Shaping a minibinder for acireductone dioxygenase

The target is a eukaryotic acireductone dioxygenase, an enzyme of the methionine salvage pathway. The site centres on one of its strands, with surrounding loops and helices.

Target sequence: MSVFEAWYMDEESGEDQRLPHKLSPNQPVSVQQLEHIGVFHWKLNADIYENDPELQKIREEKGYSFMDIITIHPDKLPDYQNKLKMFYEEHLHLDDEIRYILEGSSYFDVRDEGDRWIRIAVSKGDLITLPAGIYHRFTVDESNYTKAMRLFVGEPVWKAYNRPADDFDIRKEYVNSLGSS

Starting binder, 67 residues: QQQEIEVVINSDKLYDENLGFYQRRREEEKDTPEAADLDAQIAAFEEAGRKHPRGSGSIRIVIKADV

Folding the sequences together gives this model.
């Protein structure tokens, strides 16, 4: 069973984006550190996602009234290599990003308060939320495969705004929320 | 940037909510290039609804959408 984990990235490495990019020694990032920057996680049983009462409870509590399922794999996603580059461009959204991994694995990278990259490894059963306004990016790992449910409050807006994008009100609100500590 | 994706519908409520989202967006995109894509998405939902009586089991609908 893959373990949900996160670590500060070796940002000086020029190696393949799909590699772990851990520092030596590794600098792990705890769930509590992720929660401080607004990133939350649940572990669910993805084998029963179609009729999972735990998933239904989360959806009802959070108002996630929309969902769909996407597959990222070379055989399923036209123009795969250019799509990988696009997903890896640092960006923010104006709404929370909610992803539930049904199969495979991948990385979500997020910026912390010091503008350092944290790499988050997710796999089957991991439901993760990234807050509106956080700068982040996405990549598959070396398996080149992830199947994910995308959730949204109401009508989905998937638009990404590449960095720099600091002038959005939601970005300013996010940054201000971190300064309250 | 549109891809074939799956929408999994396992309740009448989820079907209504998802179809409603595309219908509302279609009203908003009346005179844009996106209107034709939304018409196709709505048509796929309506065809699935005709094939699956209310209260039946889950269905999968394949549509083109942004990833």
């Amino acid at each position: 069973m893959s373990v949900f984990e996160a670590w500060y990235m070796d940002e000086e490495s020029g190696e393949d984006q799909r590699l772990p990019h851990k520092l030596s020694p590794n600098q792990p990032v705890s769930v509590q550190q992720l929660e401080h920057i607004g990133v939350f996680h649940w572990k669910l049983n993805a084998d029963i996602y179609e009729n999972d009462p735990e998933l239904q409870k989360i959806r009802e509590e959070k108002g996630y009234s929309f969902m769909d399922i996407i597959t990222i794999h070379p055989d399923k996603l036209p123009d795969y290599q250019n799509k990988l580059k696009m997903f890896y461009e640092e960006h923010l959204h104006l709404d929370d990003e909610i992803r539930y991994i049904l199969e495979g694995s991948s990385y979500f990278d997020v910026r912390d308060e010091g503008d350092r990259w944290i790499r988050i490894a997710v796999s089957k059963g991991d439901l993760i939320t990234l807050p509106a306004g956080i700068y982040h990016r996405f990549t598959v790992d070396e398996s080149n495969y992830t199947k994910a449910m995308r959730l949204f409050v109401g009508e989905p807006v998937w638009k990404a705004y590449n960095r720099p994008a600091d002038d959005f009100d939601i970005r300013k609100e996010y940054v201000n929320s971190l300064g309250s500590s | 940037q549109q891809q074939e994706i799956e929408v999994v519908i396992n309740s009448d409520k989820l079907y209504d909510e998802n179809l409603g989202f595309y219908q509302r967006r279609r009203e908003e995109e009346k005179d844009t290039p996106e209107a034709a894509d939304l018409d196709a998405q709505i048509a796929a939902f309506e065809e699935a609804g005709r094939k699956h009586p209310r209260g039946s089991g889950s269905i999968r609908i394949v549509i083109k959408a942004d990833v």

All structures and binding outcomes here come from computation, not measurement. Each mutant carries swaps in the parent, the best binder so far.

1. Q1→M/E6→D/L14→S changes the binder's E6, which pairs backbones with target I69, while Q1 grazes target K83 and L14 grazes target R59 and S65. The mutant comes out behind in the prediction. It has no reliable placement; aspartate suits strands poorly and may loosen the pairing.

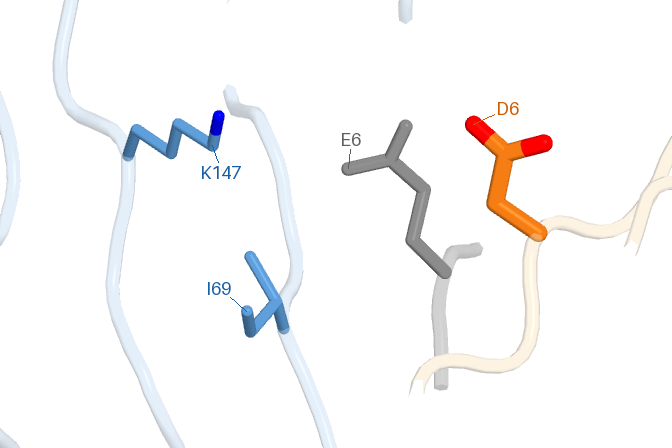
E6→D overlaid on the parent's pose, with the old side chain gray, the new one orange, and target I69 and K147 blue. Dashes in these pictures mark polar contacts in a single prediction; only those that persist from model to model count as bonds in the text.

2. N10→S/F21→M alters a loop residue hydrogen-bonded to the backbone of target E50 and a helix ring nestled among target S65, F66, G154 and E155. This is predicted to weaken binding. The docking is uncertain, perhaps because serine is too short or methionine too flexible.

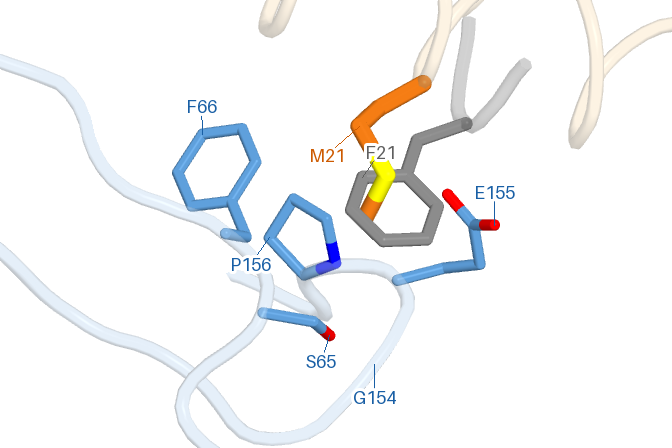
F21→M among target S65, F66, G154 and E155.

3. Q3→H/F21→M pairs the same ring swap with a change to Q3, which brushes target L77 and P78. By the model, the mutant is less likely to bind. No clear pose emerges, and the repeat casts suspicion on losing the ring, though that swap is never made alone.

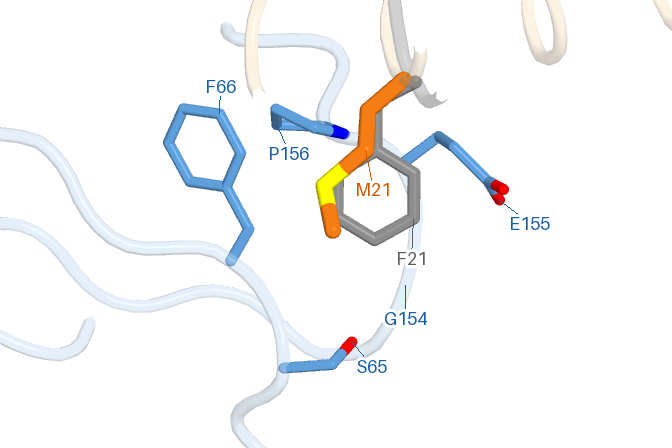
F21→M beside target S65, F66 and the G154–P156 stretch.

4. D37→N/S58→I changes a second-helix residue with no steady contact and a loop serine that skims target E50. The pair is predicted to strengthen binding greatly and becomes the parent. I58 rests against target E50, although several contacts elsewhere disappear. Added packing or the removed negative charge could help, but the contacts hardly explain so large a gain.

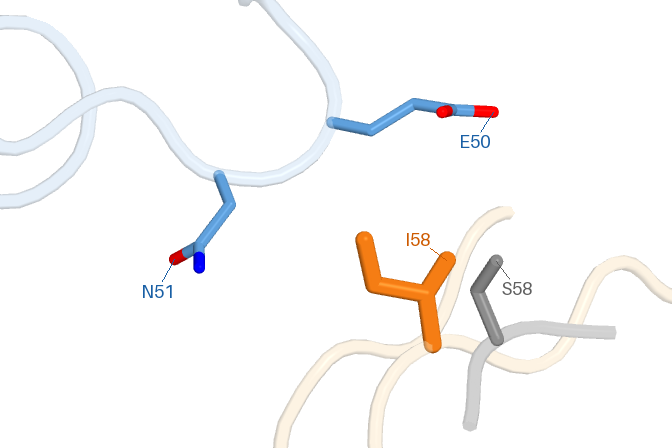
S58→I near target E50 and N51.

5. E6→K/F21→D/R24→P replaces the strand partner of target I69, the ring against target F66, and an arginine just reaching target E155. The prediction puts it far behind. It cannot be placed reliably, plausibly because a charge replaces the ring and proline disrupts the helix.

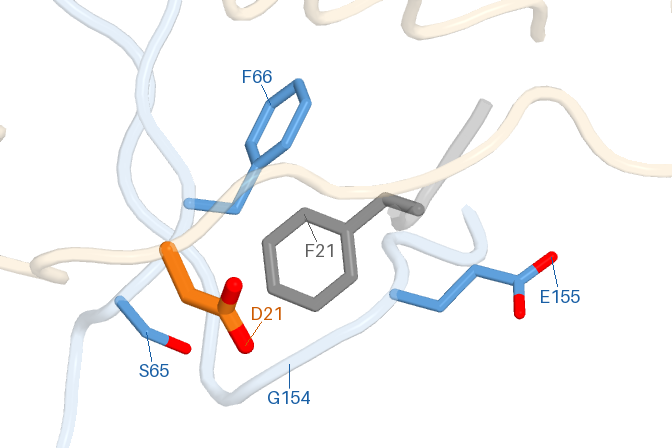
F21→D overlaid on the parent's pose, with target S65, F66, G154 and E155.

6. In Q2→I/V8→N/V67→M, the binder's Q2 grazes target P78, V8 lies against target E50 and M67, and V67 meets target I70, L77 and K83. Predicted binding weakens sharply. The pose is unresolved; either valine may matter for its compact, nonpolar shape.

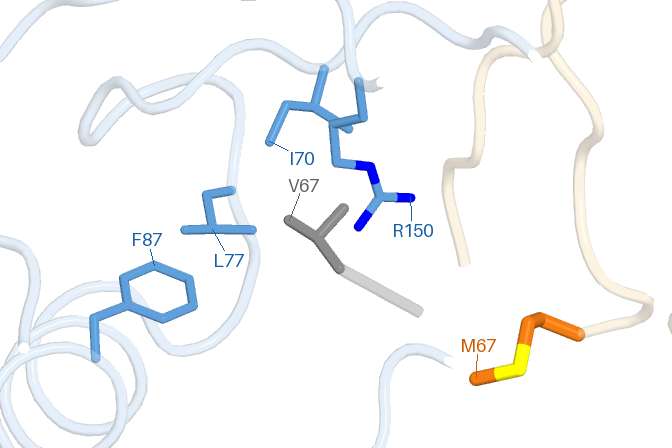
V67→M overlaid on the parent's pose, with target I70, L77, F87 and R150.

7. L14→F/D66→Q changes light contacts, L14's with target R59 and S65 and D66's with target R150. The model finds this mutant much less likely to bind. It offers no dependable pose, and such faint original contacts leave the loss unexplained.

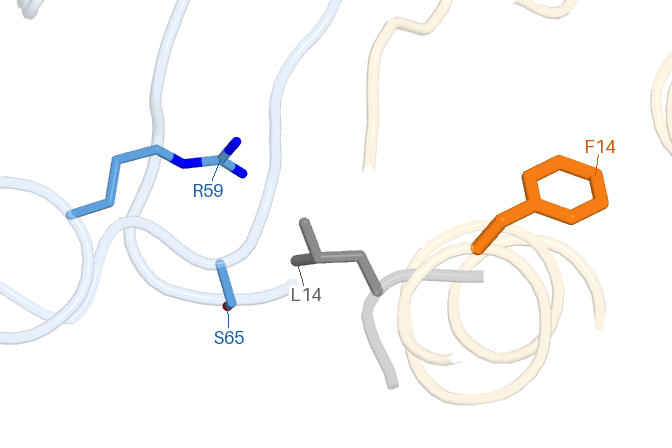
L14→F overlaid on the parent's pose, with target R59 and S65.

8. E28→R/I58→S reverses a negative charge close to target E155 and returns the isoleucine against target E50 to serine. It comes out ahead in the prediction and is the new parent. R28 forms a salt bridge with target E155, while S58 again only skims target E50. Turning repulsion into attraction probably outweighs any packing lost.

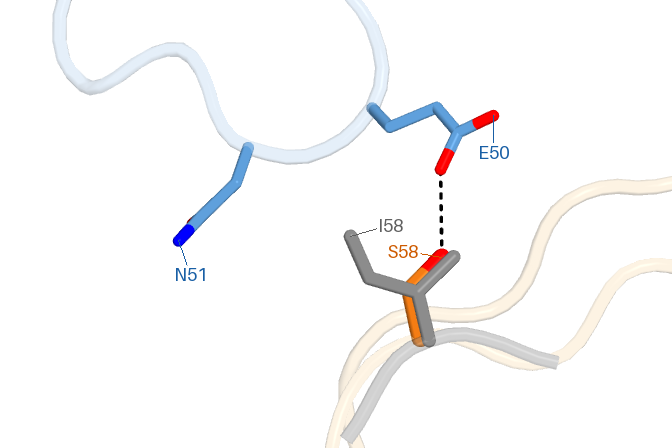
I58→S near target E50 and N51.

9. I9→L/N18→Q/K64→Y changes two strand residues without steady contacts, plus N18, which hydrogen-bonds to the backbone of target S65. The swaps are predicted to strengthen binding, and all carry forward. L9 now meets target M67, while Q18 lies against target F66 and bonds to M67's backbone. Y64 remains without a steady partner, so a closer fit at 9 and 18 is the likelier cause.

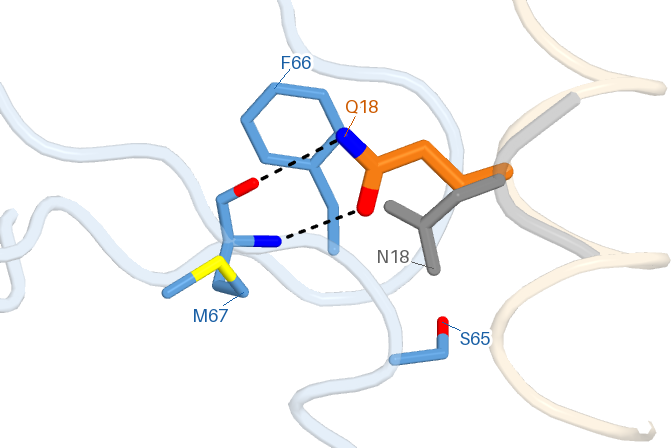
N18→Q beside target S65, F66 and M67.

10. E6→K/L14→R/F21→V replaces E6, paired with target I69 and salt-bridged to target K147, along with the leucine against target S65 and the ring against target F66. Modelled binding falls steeply. The binder shifts, K6 and R14 hold no steady contact, and V21 only grazes target V153. Charge reversal and a smaller side chain at 21 may remove anchors from both strand and helix.

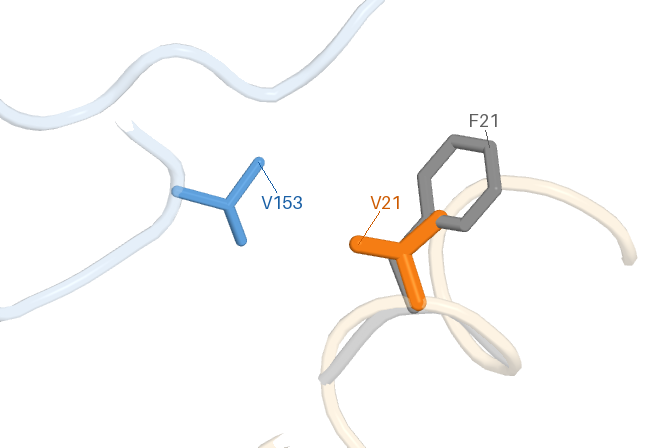
F21→V near target V153, with the parent overlaid on the mutant's pose.

11. L9→F/N10→W enlarges the residues touching target M67 and the backbone of target E50. This mutant lands far behind in the prediction. W10 reaches target L55, Q56 and R59, but the hydrogen bond goes and F9 loses hold of target M67. The new packing apparently cannot replace the original fit.

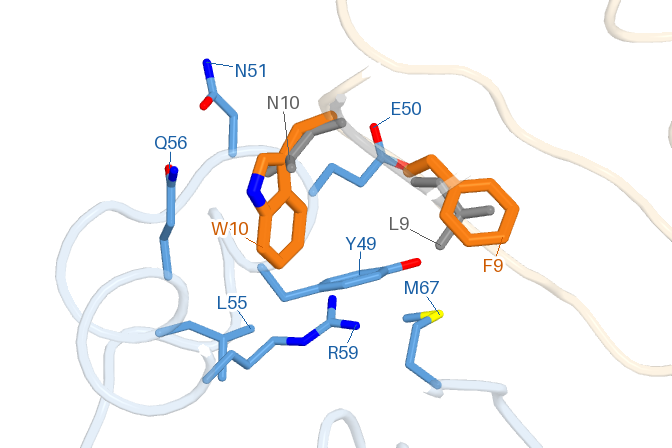
L9→F/N10→W with target E50, L55, Q56, R59 and M67.

12. N10→D/D66→Y changes the amide bonded to target E50's backbone and the acid salt-bridged to target K83. Binding is far less likely, by the model. No trustworthy placement results. Aspartate cannot donate the amide's hydrogen bond and tyrosine cannot form the salt bridge, so both may contribute.

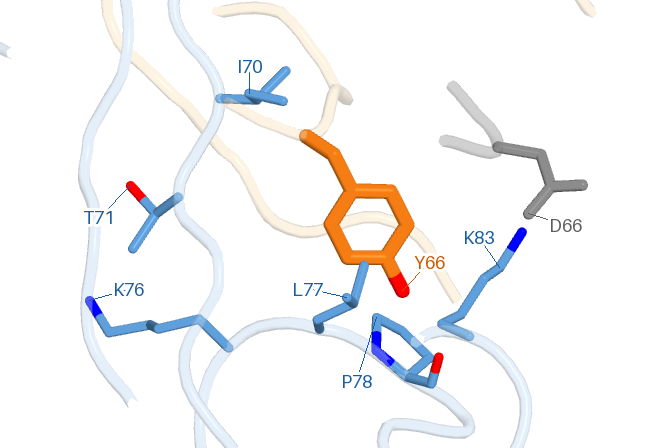
D66→Y overlaid on the parent's pose, with target I70, L77 and K83.

13. V8→L/L14→K alters the valine against target Y49 and E50 and the leucine against target S65. The pair is predicted to weaken binding greatly. L8 trades target Y49 for M67, which the binder's L9 loses, and K14 bonds to target S65's backbone but sits near the positive target R59. Crowding and repulsion are plausible causes.

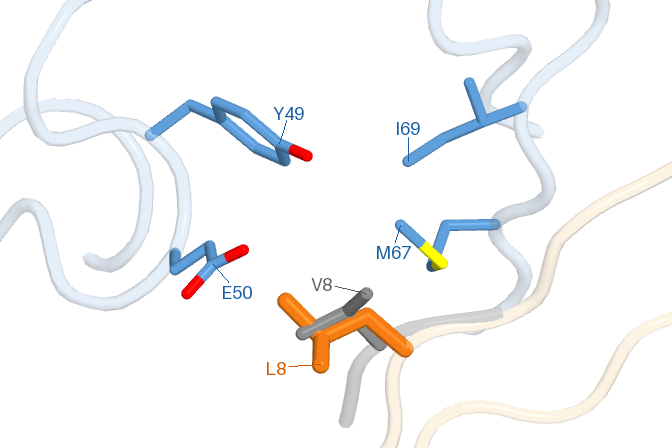
V8→L among target Y49, E50, M67 and I69.

14. R25→K/R60→A replaces one arginine brushing target E155 and another salt-bridged to target E50. In the prediction it trails the parent badly. Its position is uncertain, and removing the bridge seems more costly than the conservative swap at 25.

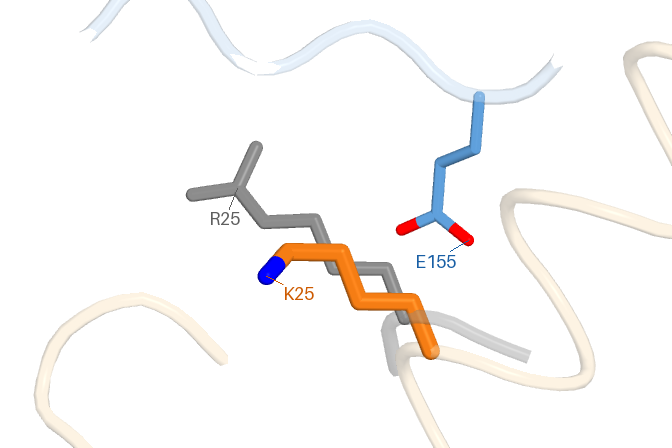
R25→K overlaid on the parent's pose, with target E155.

15. V8→W/F21→Y enlarges the valine beside target Y49 and E50 and adds a hydroxyl to the ring among target S65, F66, G154 and E155. Predicted binding is much weaker. W8 keeps its partners, but Y21 exchanges target S65 and G154 for P156, and the binder's L9, Y22 and R60 lose contacts. Extra bulk may push the surfaces out of alignment.

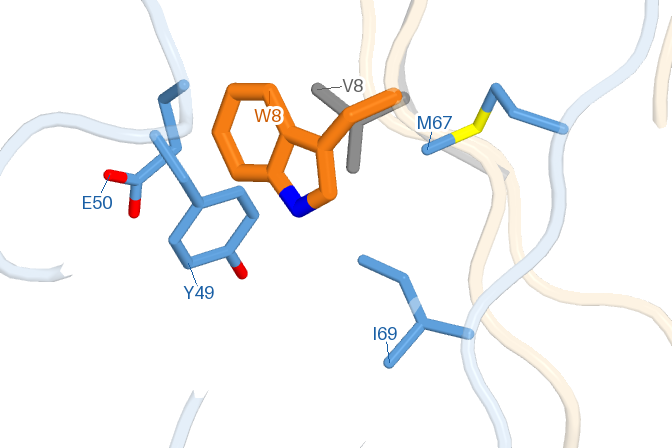
V8→W among target Y49, E50, M67 and I69.

16. Q3→Y/N10→Q changes residues hydrogen-bonded to the backbones of target T71 and E50, respectively. The mutant comes out behind in the model. Q10 keeps its bond, whereas Y3 trades its own for contact with target I70 and L77. The binder's I5 and V67 lose target I70 and D66 loses its salt bridge, suggesting that tyrosine displaces useful neighbours.

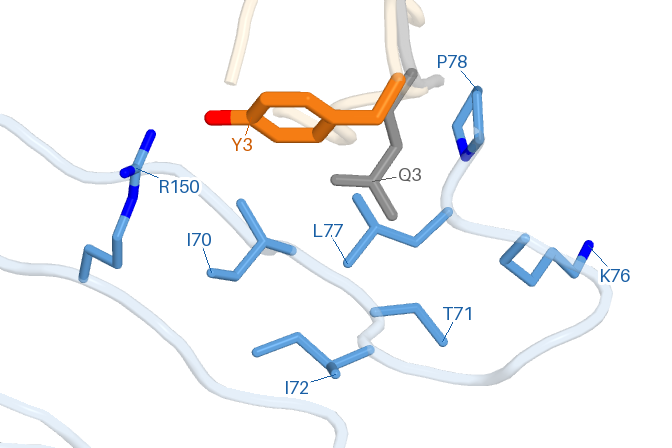
Q3→Y near target I70, T71, L77 and P78.

17. Q3→L/I5→R replaces the glutamine bonded to target T71 and the isoleucine lying across target D68 and I70. The model makes binding far less likely. Both new residues touch target I70, and R5 bridges to target D68 but approaches the positive target R150. That repulsion, with the lost hydrogen bond and contacts elsewhere, may outweigh the new bridge.

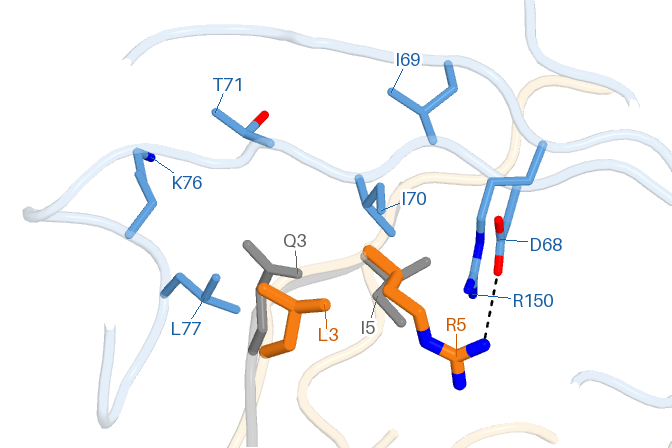
Q3→L/I5→R with target D68, I70, T71 and R150.

18. L9→K/Y22→R puts positive charges where the binder rests against target M67 and F66. This is predicted to weaken binding severely. No convincing pose remains, probably because charged side chains are poor covers for this nonpolar patch.

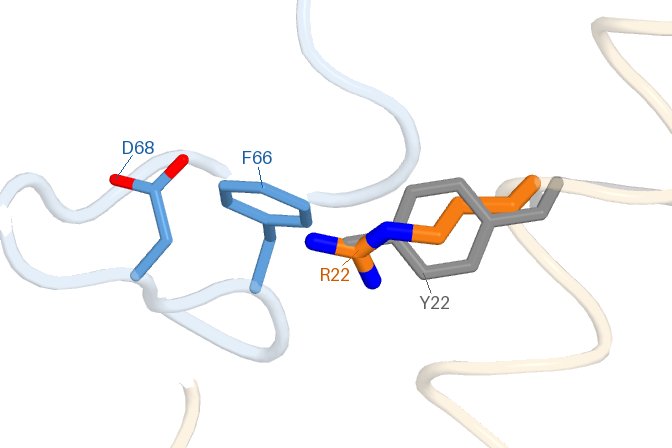
Y22→R near target F66 and D68.

The best design overall is mutant 9, which carries I9→L/N18→Q/E28→R/D37→N/K64→Y relative to the start. Its predicted binding is far stronger, and its interface is confidently modelled.

Final sequence: QQQEIEVVLNSDKLYDEQLGFYQRRREREKDTPEAANLDAQIAAFEEAGRKHPRGSGSIRIVIYADV

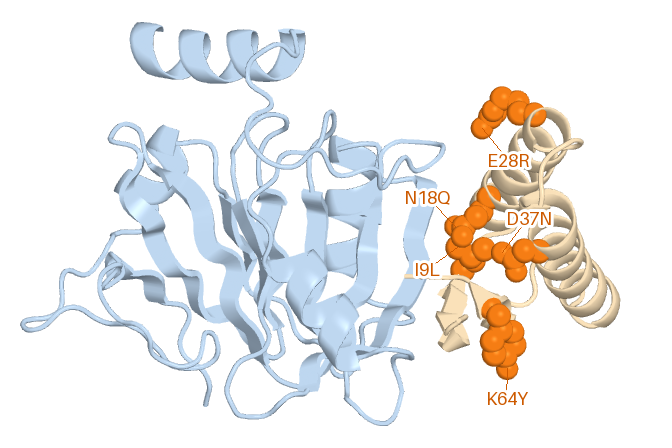
The final complex, with the target pale blue, the binder pale orange, and side chains that differ from the start as orange spheres.

For this target, the predictions favor a binder strand that pairs with target I69 and a helix that covers target F66. Because swaps come in groups, each position's preference is an inference. The strand does best with modest nonpolar side chains: I5 over target D68 and I70, V8 beside target Y49 and E50, and L9 on target M67. On the helix, L14 meets target S65, while the aromatic F21 and Y22 cover target F66.

Around that core, the predictions favor amides at binder positions 3, 10 and 18 that reach the target's backbone. They also favor complementary charges, with binder E6, R28, R60 and D66 facing target K147, E155, E50 and K83, respectively. They disfavor replacing F21, adding bulk at 8 through 10, putting charges into the nonpolar contacts, and placing positive side chains near target R59 or R150. A new contact seems worthwhile mainly when the existing core stays in place.